# Design review: a nanobody against ribosomal protein uL29

The target was large ribosomal subunit protein uL29 from Pseudomonadota.

Target sequence: MMKIEDLKKKTDSELKDLLLQNKREKLNLRIQKVNGQLESPAQVRKARKLVARIKTLMHQKHQEAKV

Starting nanobody, numbered sequentially: QVQLVESGGGPVEAGGSLRLSCAASGRTFSLIKMAWFRQAPGKEREFLSVLIAIIDSTSIADSVKGRFTMSRDPAKITVYLQMNGLKPEDTAVYYCAADSRLGLFRYSSPELYDDWGQGTQVTVSS

None of these binders was made or assayed, so all structures and binding effects are predictions.

## Step 1: Phe29Ile and Phe105Asn

Phe29Ile in CDR1 and Phe105Asn in CDR3 were together predicted to be harmless but no improvement, and the starting design remained the parent. Position 29 kept its backbone hydrogen bond to target Met2, which requires no particular side chain. Phe105 had rested against target Asn22, Lys26 and Ala47, whereas the smaller Asn105 met Leu29. Binder Leu104 also lost its backbone hydrogen bond to target Asn22. The contacts did not explain why these losses cost so little.

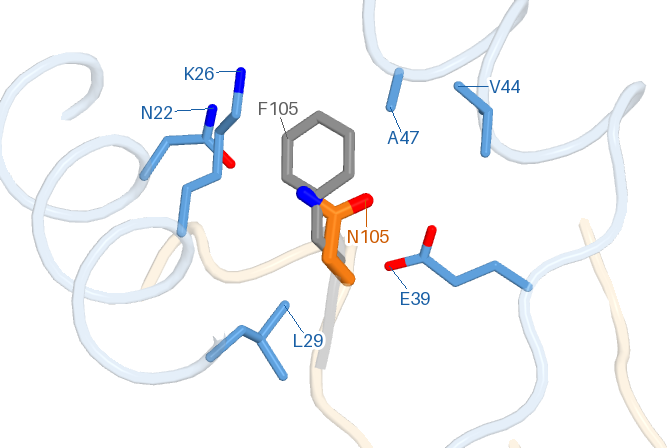
Phe105Asn near target Asn22, Lys26, Leu29 and Ala47, with the old side chain gray, the new one orange and target residues blue. In every panel, a dashed line is a polar contact in that particular model; the discussion ignores those that don't recur across predictions.

## Step 2: Phe29Arg and Leu102Gln

Predicted affinity increased with Phe29Arg and the CDR3 mutation Leu102Gln, and both were carried forward. Arg29 kept the backbone bond to target Met2 and added a salt bridge to Asp6, despite the nearby positive charge of Lys9. Gln102 retained contact with target Leu18 and a backbone bond to Asn22, lost the bond to Gln21 and reached Met2. Neighboring CDR3 contacts also adjusted. The salt bridge may have helped, but neither mutation was tried alone.

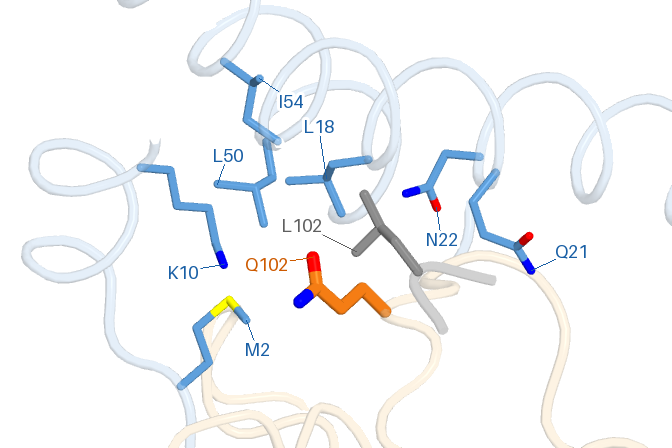
Leu102Gln among target Met2, Leu18, Gln21 and Asn22.

## Step 3: Gln102Leu and Gly103Ser

The calculation strongly disfavored Gln102Leu with Gly103Ser, and the parent was kept. The variant could not be placed reliably on the target. Gly103 had only grazed target Gln21, Asn22 and Glu25. Since the starting design had accommodated Leu102, serine may have crowded this helix or disturbed a turn that needs glycine, although its effect was not isolated.

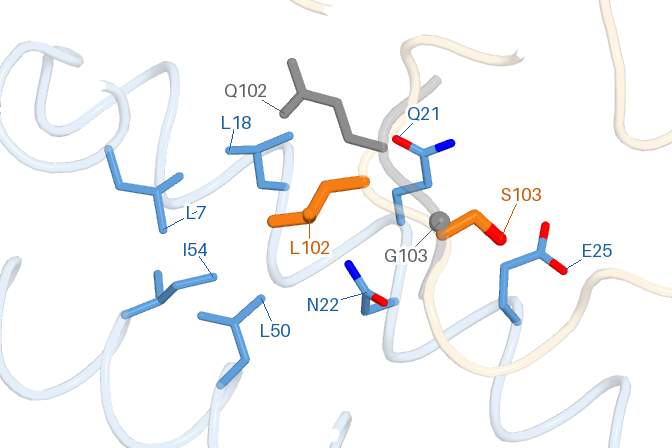
Gln102Leu and Gly103Ser beside target Leu18, Gln21, Asn22 and Glu25.

## Step 4: Phe105His

Phe105His was expected to reduce affinity and was dropped. The parent's phenyl ring lay between two helical stretches of the target, Asn22 to Leu29 and Val44 to Val51. His105 instead made a backbone hydrogen bond to target Gln32. The binder shifted, and its Arg29 lost the links to target Met2 and Asp6. The smaller, more polar ring probably suited this groove less well.

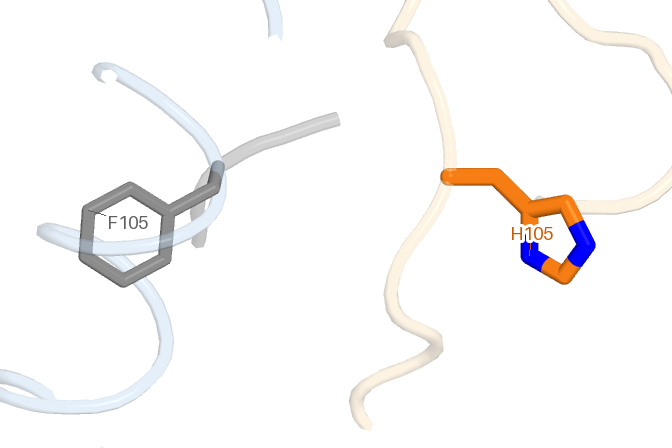
Phe105His, with the old binder laid onto the new pose and no target residue close enough to draw.

## Step 5: Phe105Trp

With Phe105Trp, the nanobody was predicted to bind far more weakly, so phenylalanine stayed. No dependable binding mode replaced the one that seated Phe105 against target Lys26, Val44 and Ala47. Tryptophan is also aromatic, but its larger ring system may not have fitted between the helices.

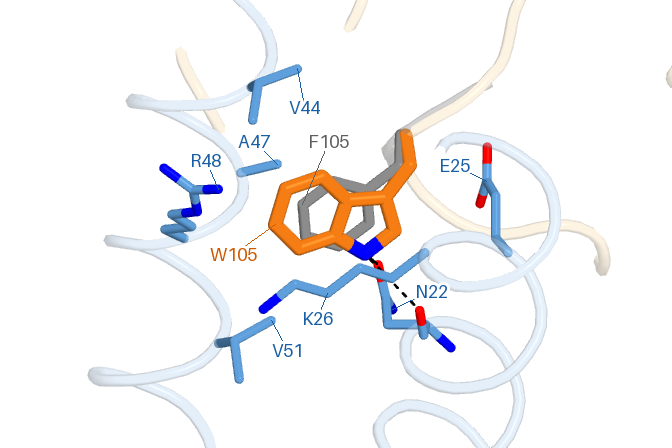
Phe105Trp with target Asn22, Lys26, Val44, Ala47 and Val51.

## Step 6: Phe105Asp and Tyr107Leu

Phe105Asp with Tyr107Leu was predicted to be very harmful and was discarded. The modelled complex became uncertain. Aspartate would have brought a negative charge into the groove near target Glu25, while leucine lacks the hydroxyl with which Tyr107 had bonded to the backbone of target Ser40. Either could have been responsible.

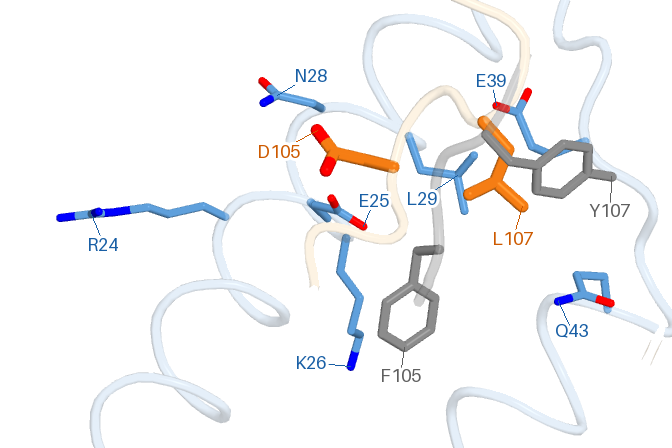
Phe105Asp and Tyr107Leu, laid onto the parent's pose near target Glu25, Lys26, Glu39 and Gln43.

## Step 7: Leu51Pro and Ser59Ala

Predicted affinity decreased sharply with Leu51Pro and Ser59Ala in CDR2, and neither was kept. Leu51 had leaned on target Met1, and Ser59 had only brushed target Ser40. The variant had no credible placement. Proline removes a backbone hydrogen-bond donor and may have distorted the strand entering CDR2, though the pairing left the cause open.

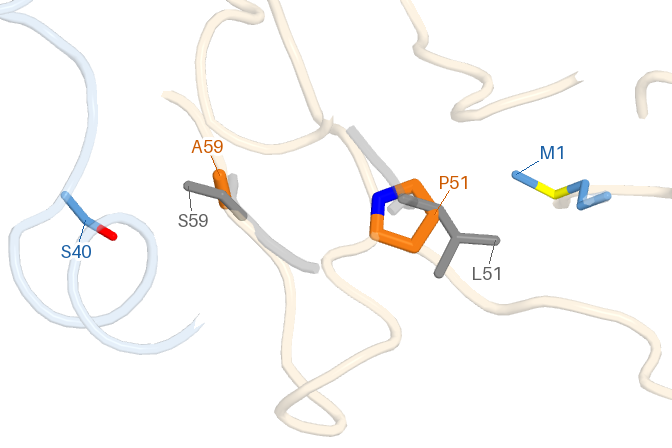
Leu51Pro and Ser59Ala, laid onto the parent's pose with target Met1 and Ser40.

## Step 8: Arg101Tyr and Gly103Asp

The CDR3 pair Arg101Tyr and Gly103Asp was heavily disfavored by the calculation, leaving the parent unchanged. Both original residues had made only glancing contact around target Gln21, yet no convincing complex formed without them. Asp103 may have repelled target Glu25 or, like serine, restricted the loop.

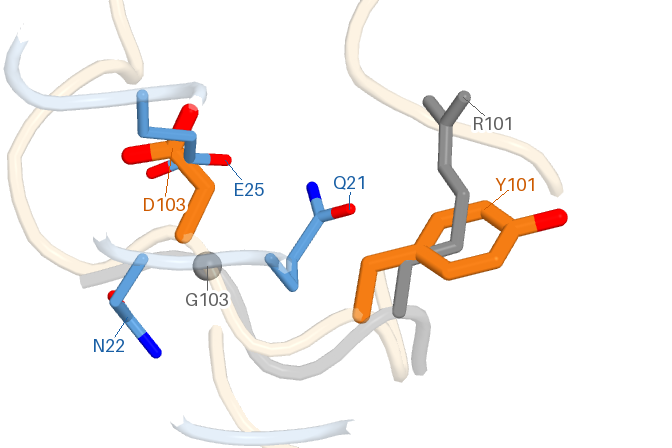
Arg101Tyr and Gly103Asp, laid onto the parent's pose beside target Gln21, Asn22 and Glu25.

## Step 9: Arg101Leu and Phe105Trp

Combining Arg101Leu with Phe105Trp was expected to reduce affinity greatly, and the pair was rejected. The binder's position was again unresolved. Trp105 alone had produced the same result, so this step said little about Arg101 or its slight contact with target Gln21, except that leucine offered no rescue.

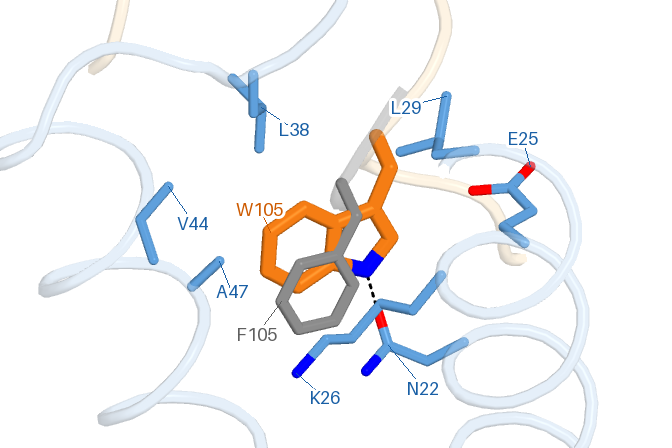
Phe105Trp amid target Glu25, Lys26, Leu29, Leu38 and Val44.

## Step 10: Ile54Gln

Ile54Gln in CDR2 was predicted to be severely harmful and was not retained. Binder Ile54 had nestled among target Met2, Lys3, Ile4, Leu7 and Leu50, a largely hydrophobic patch where the N-terminus meets a helix. Glutamine gave no trustworthy arrangement, plausibly because burying an amide there would leave its hydrogen-bonding groups unsatisfied.

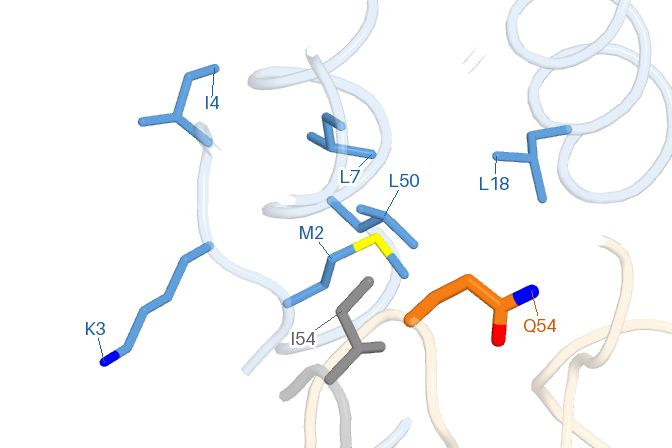
Ile54Gln facing target Met2, Ile4, Leu7 and Leu50.

## Step 11: Ser109Arg

Ser109Arg in CDR3 was expected to enhance affinity, and the variant became the parent. Serine had made no consistent contact, whereas arginine lay against target Gln32. No salt bridge appeared, so the benefit probably came from a longer side chain extending the edge of the interface.

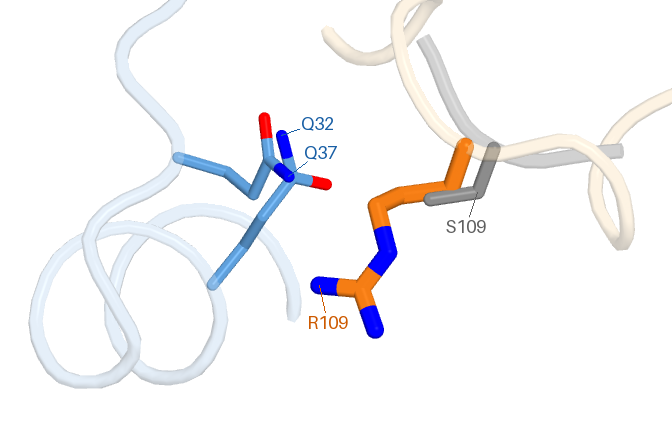
Ser109Arg near target Gln32 and Gln37.

## Step 12: Phe105Arg and Arg106Pro

The variant carrying Phe105Arg and Arg106Pro was predicted to bind more weakly and was set aside. It adopted a different pose, with Arg105 out of the groove and making backbone hydrogen bonds to target Asn28 and Gln32. Arg106 had run along target Glu25, Asn28, Leu29 and Gln32, but Pro106 met only target Ile31. Both the new charge and the constrained backbone could have displaced the loop.

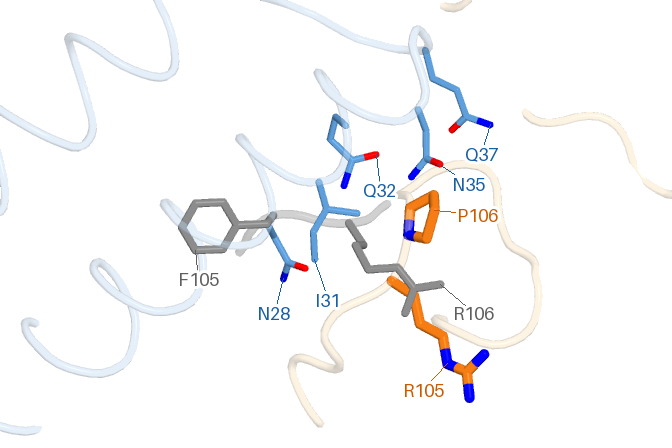
Phe105Arg and Arg106Pro near target Asn28, Ile31 and Gln32, with the old binder laid onto the new pose.

## Step 13: Tyr107His

Tyr107His caused a large decrease in predicted affinity, so tyrosine stayed. Histidine preserved the backbone bond to target Glu39 but lost the packing against Glu39 and Gln43 and the hydrogen bond to the Ser40 backbone. Next door, binder Arg106 lost its packing with target Glu25 and its bond to Gln32. Tyrosine's reach and hydroxyl seemed to secure this part of CDR3 against the target's loop.

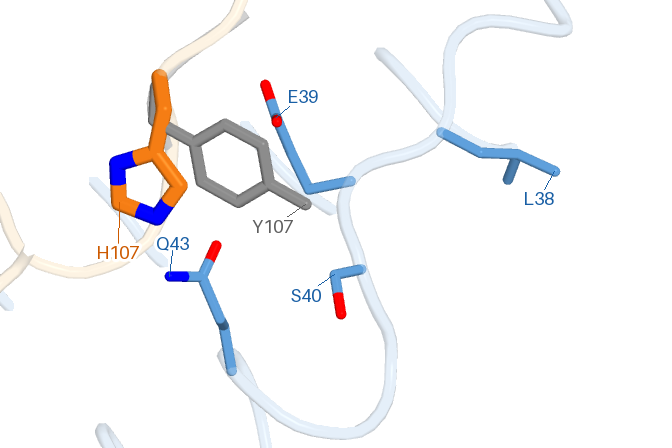
Tyr107His beside target Leu38, Glu39, Ser40 and Gln43.

## Step 14: Leu31Ile and Ile55Asp

The calculation favored Leu31Ile in CDR1 with Ile55Asp in CDR2, and both entered the parent. Ile31 reproduced leucine's contacts with target Met1 and Met2. Asp55 stayed against target Leu50 but lost contact with Lys46, forming no salt bridge despite the opposite charges. Binder Ala53 and Ile54 gained backbone hydrogen bonds to target Lys3 and Met2, respectively, while Ile54 gave up some packing. This resettling of CDR2 may explain the gain, which could not be assigned to either mutation.

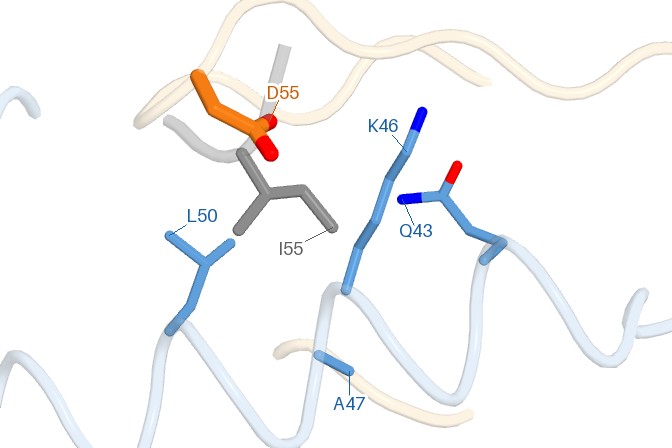
Ile55Asp near target Gln43, Lys46, Ala47 and Leu50.

## Step 15: Ile54Ser and Arg106Ser

Ile54Ser with Arg106Ser was predicted to weaken binding greatly, and the parent stood. Binder Ile54 had covered target Ile4 and Leu50, while Arg106 had formed a salt bridge with target Glu25 and lain along Asn28, Leu29 and Gln32. No well-defined complex remained, probably because serine is too short and polar to take over one or both roles.

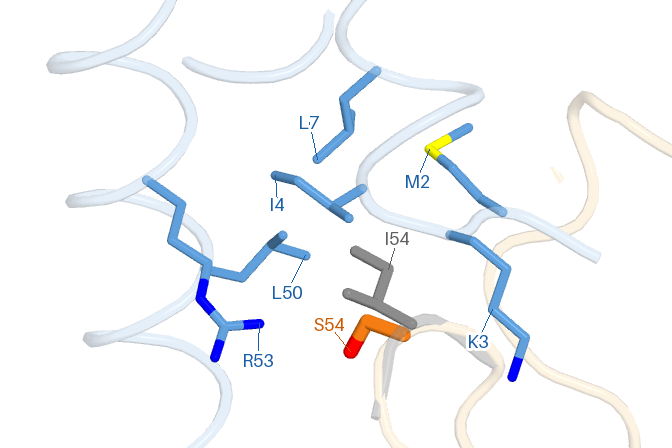
Ile54Ser among target Met2, Ile4, Leu7 and Leu50.

## Step 16: Ile32Ala and Gln102Leu

Ile32Ala in CDR1 with Gln102Leu was strongly disfavored by the calculation and was not adopted. Ile32 had touched target Met2, and Gln102 had by now formed hydrogen bonds with target Gln21. The variant's binding mode was unclear. Alanine would reduce nonpolar contact and leucine would remove a polar group. Both returns to Leu102 fared badly, but each came with another mutation.

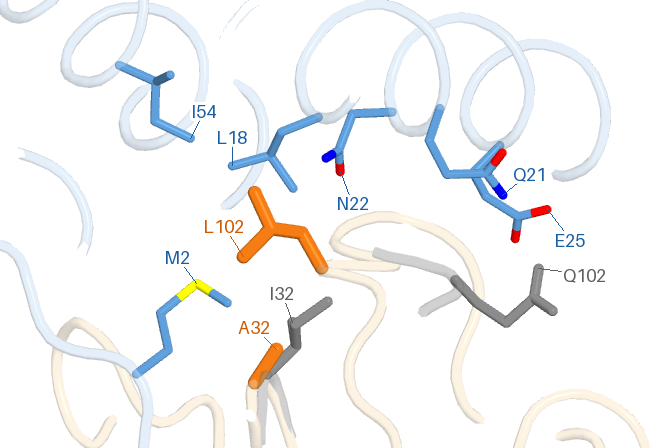
Gln102Leu and Ile32Ala, laid onto the parent's pose with target Met2, Leu18, Gln21 and Asn22.

## What this target wants from a binder

The best design came from step 14. It carried Phe29Arg, Leu31Ile, Ile55Asp, Leu102Gln and Ser109Arg, and was predicted to bind far more tightly than the start, with a confidently modelled interface.

Final sequence: QVQLVESGGGPVEAGGSLRLSCAASGRTRSIIKMAWFRQAPGKEREFLSVLIAIDDSTSIADSVKGRFTMSRDPAKITVYLQMNGLKPEDTAVYYCAADSRQGLFRYSRPELYDDWGQGTQVTVSS

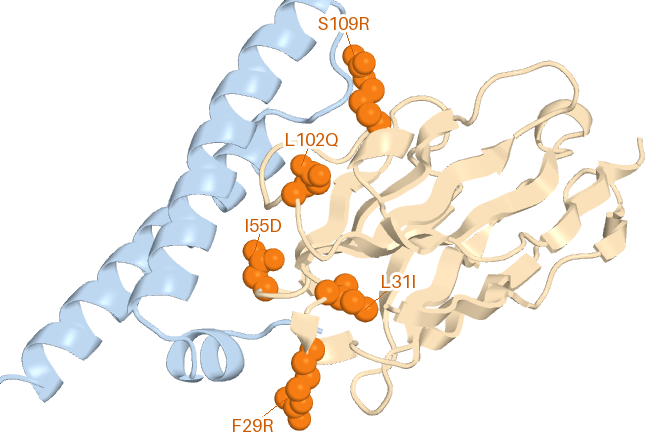
The final complex, with the target pale blue, the binder pale orange and side chains that differ from the start as orange spheres.

At the target's N-terminus, the predictions favored backbone hydrogen bonds from binder positions 28, 29, 31, 53 and 54, with hydrophobic Ile54 against target Ile4 and Leu50. Position 29 kept its backbone bond with varied side chains, and its salt bridge to target Asp6 was absent from the final model. Position 55 accepted aspartate.

In CDR3, they favored phenylalanine at 105 between the helices, tyrosine at 107 against target Glu39, Ser40 and Gln43, and a long arginine at 109 reaching target Gln32. Polar Gln102, flexible Gly103 and positively charged Arg106 were supported only by paired mutations.

The predictions argued against polar residues at 54, histidine at 107, and histidine or tryptophan at 105. Pairs that put a charge at 105, a side chain at 103, or proline at 51 or 106 were also disfavored. Only asparagine replaced Phe105 without a predicted loss, in a paired mutation of the starting design that brought no gain.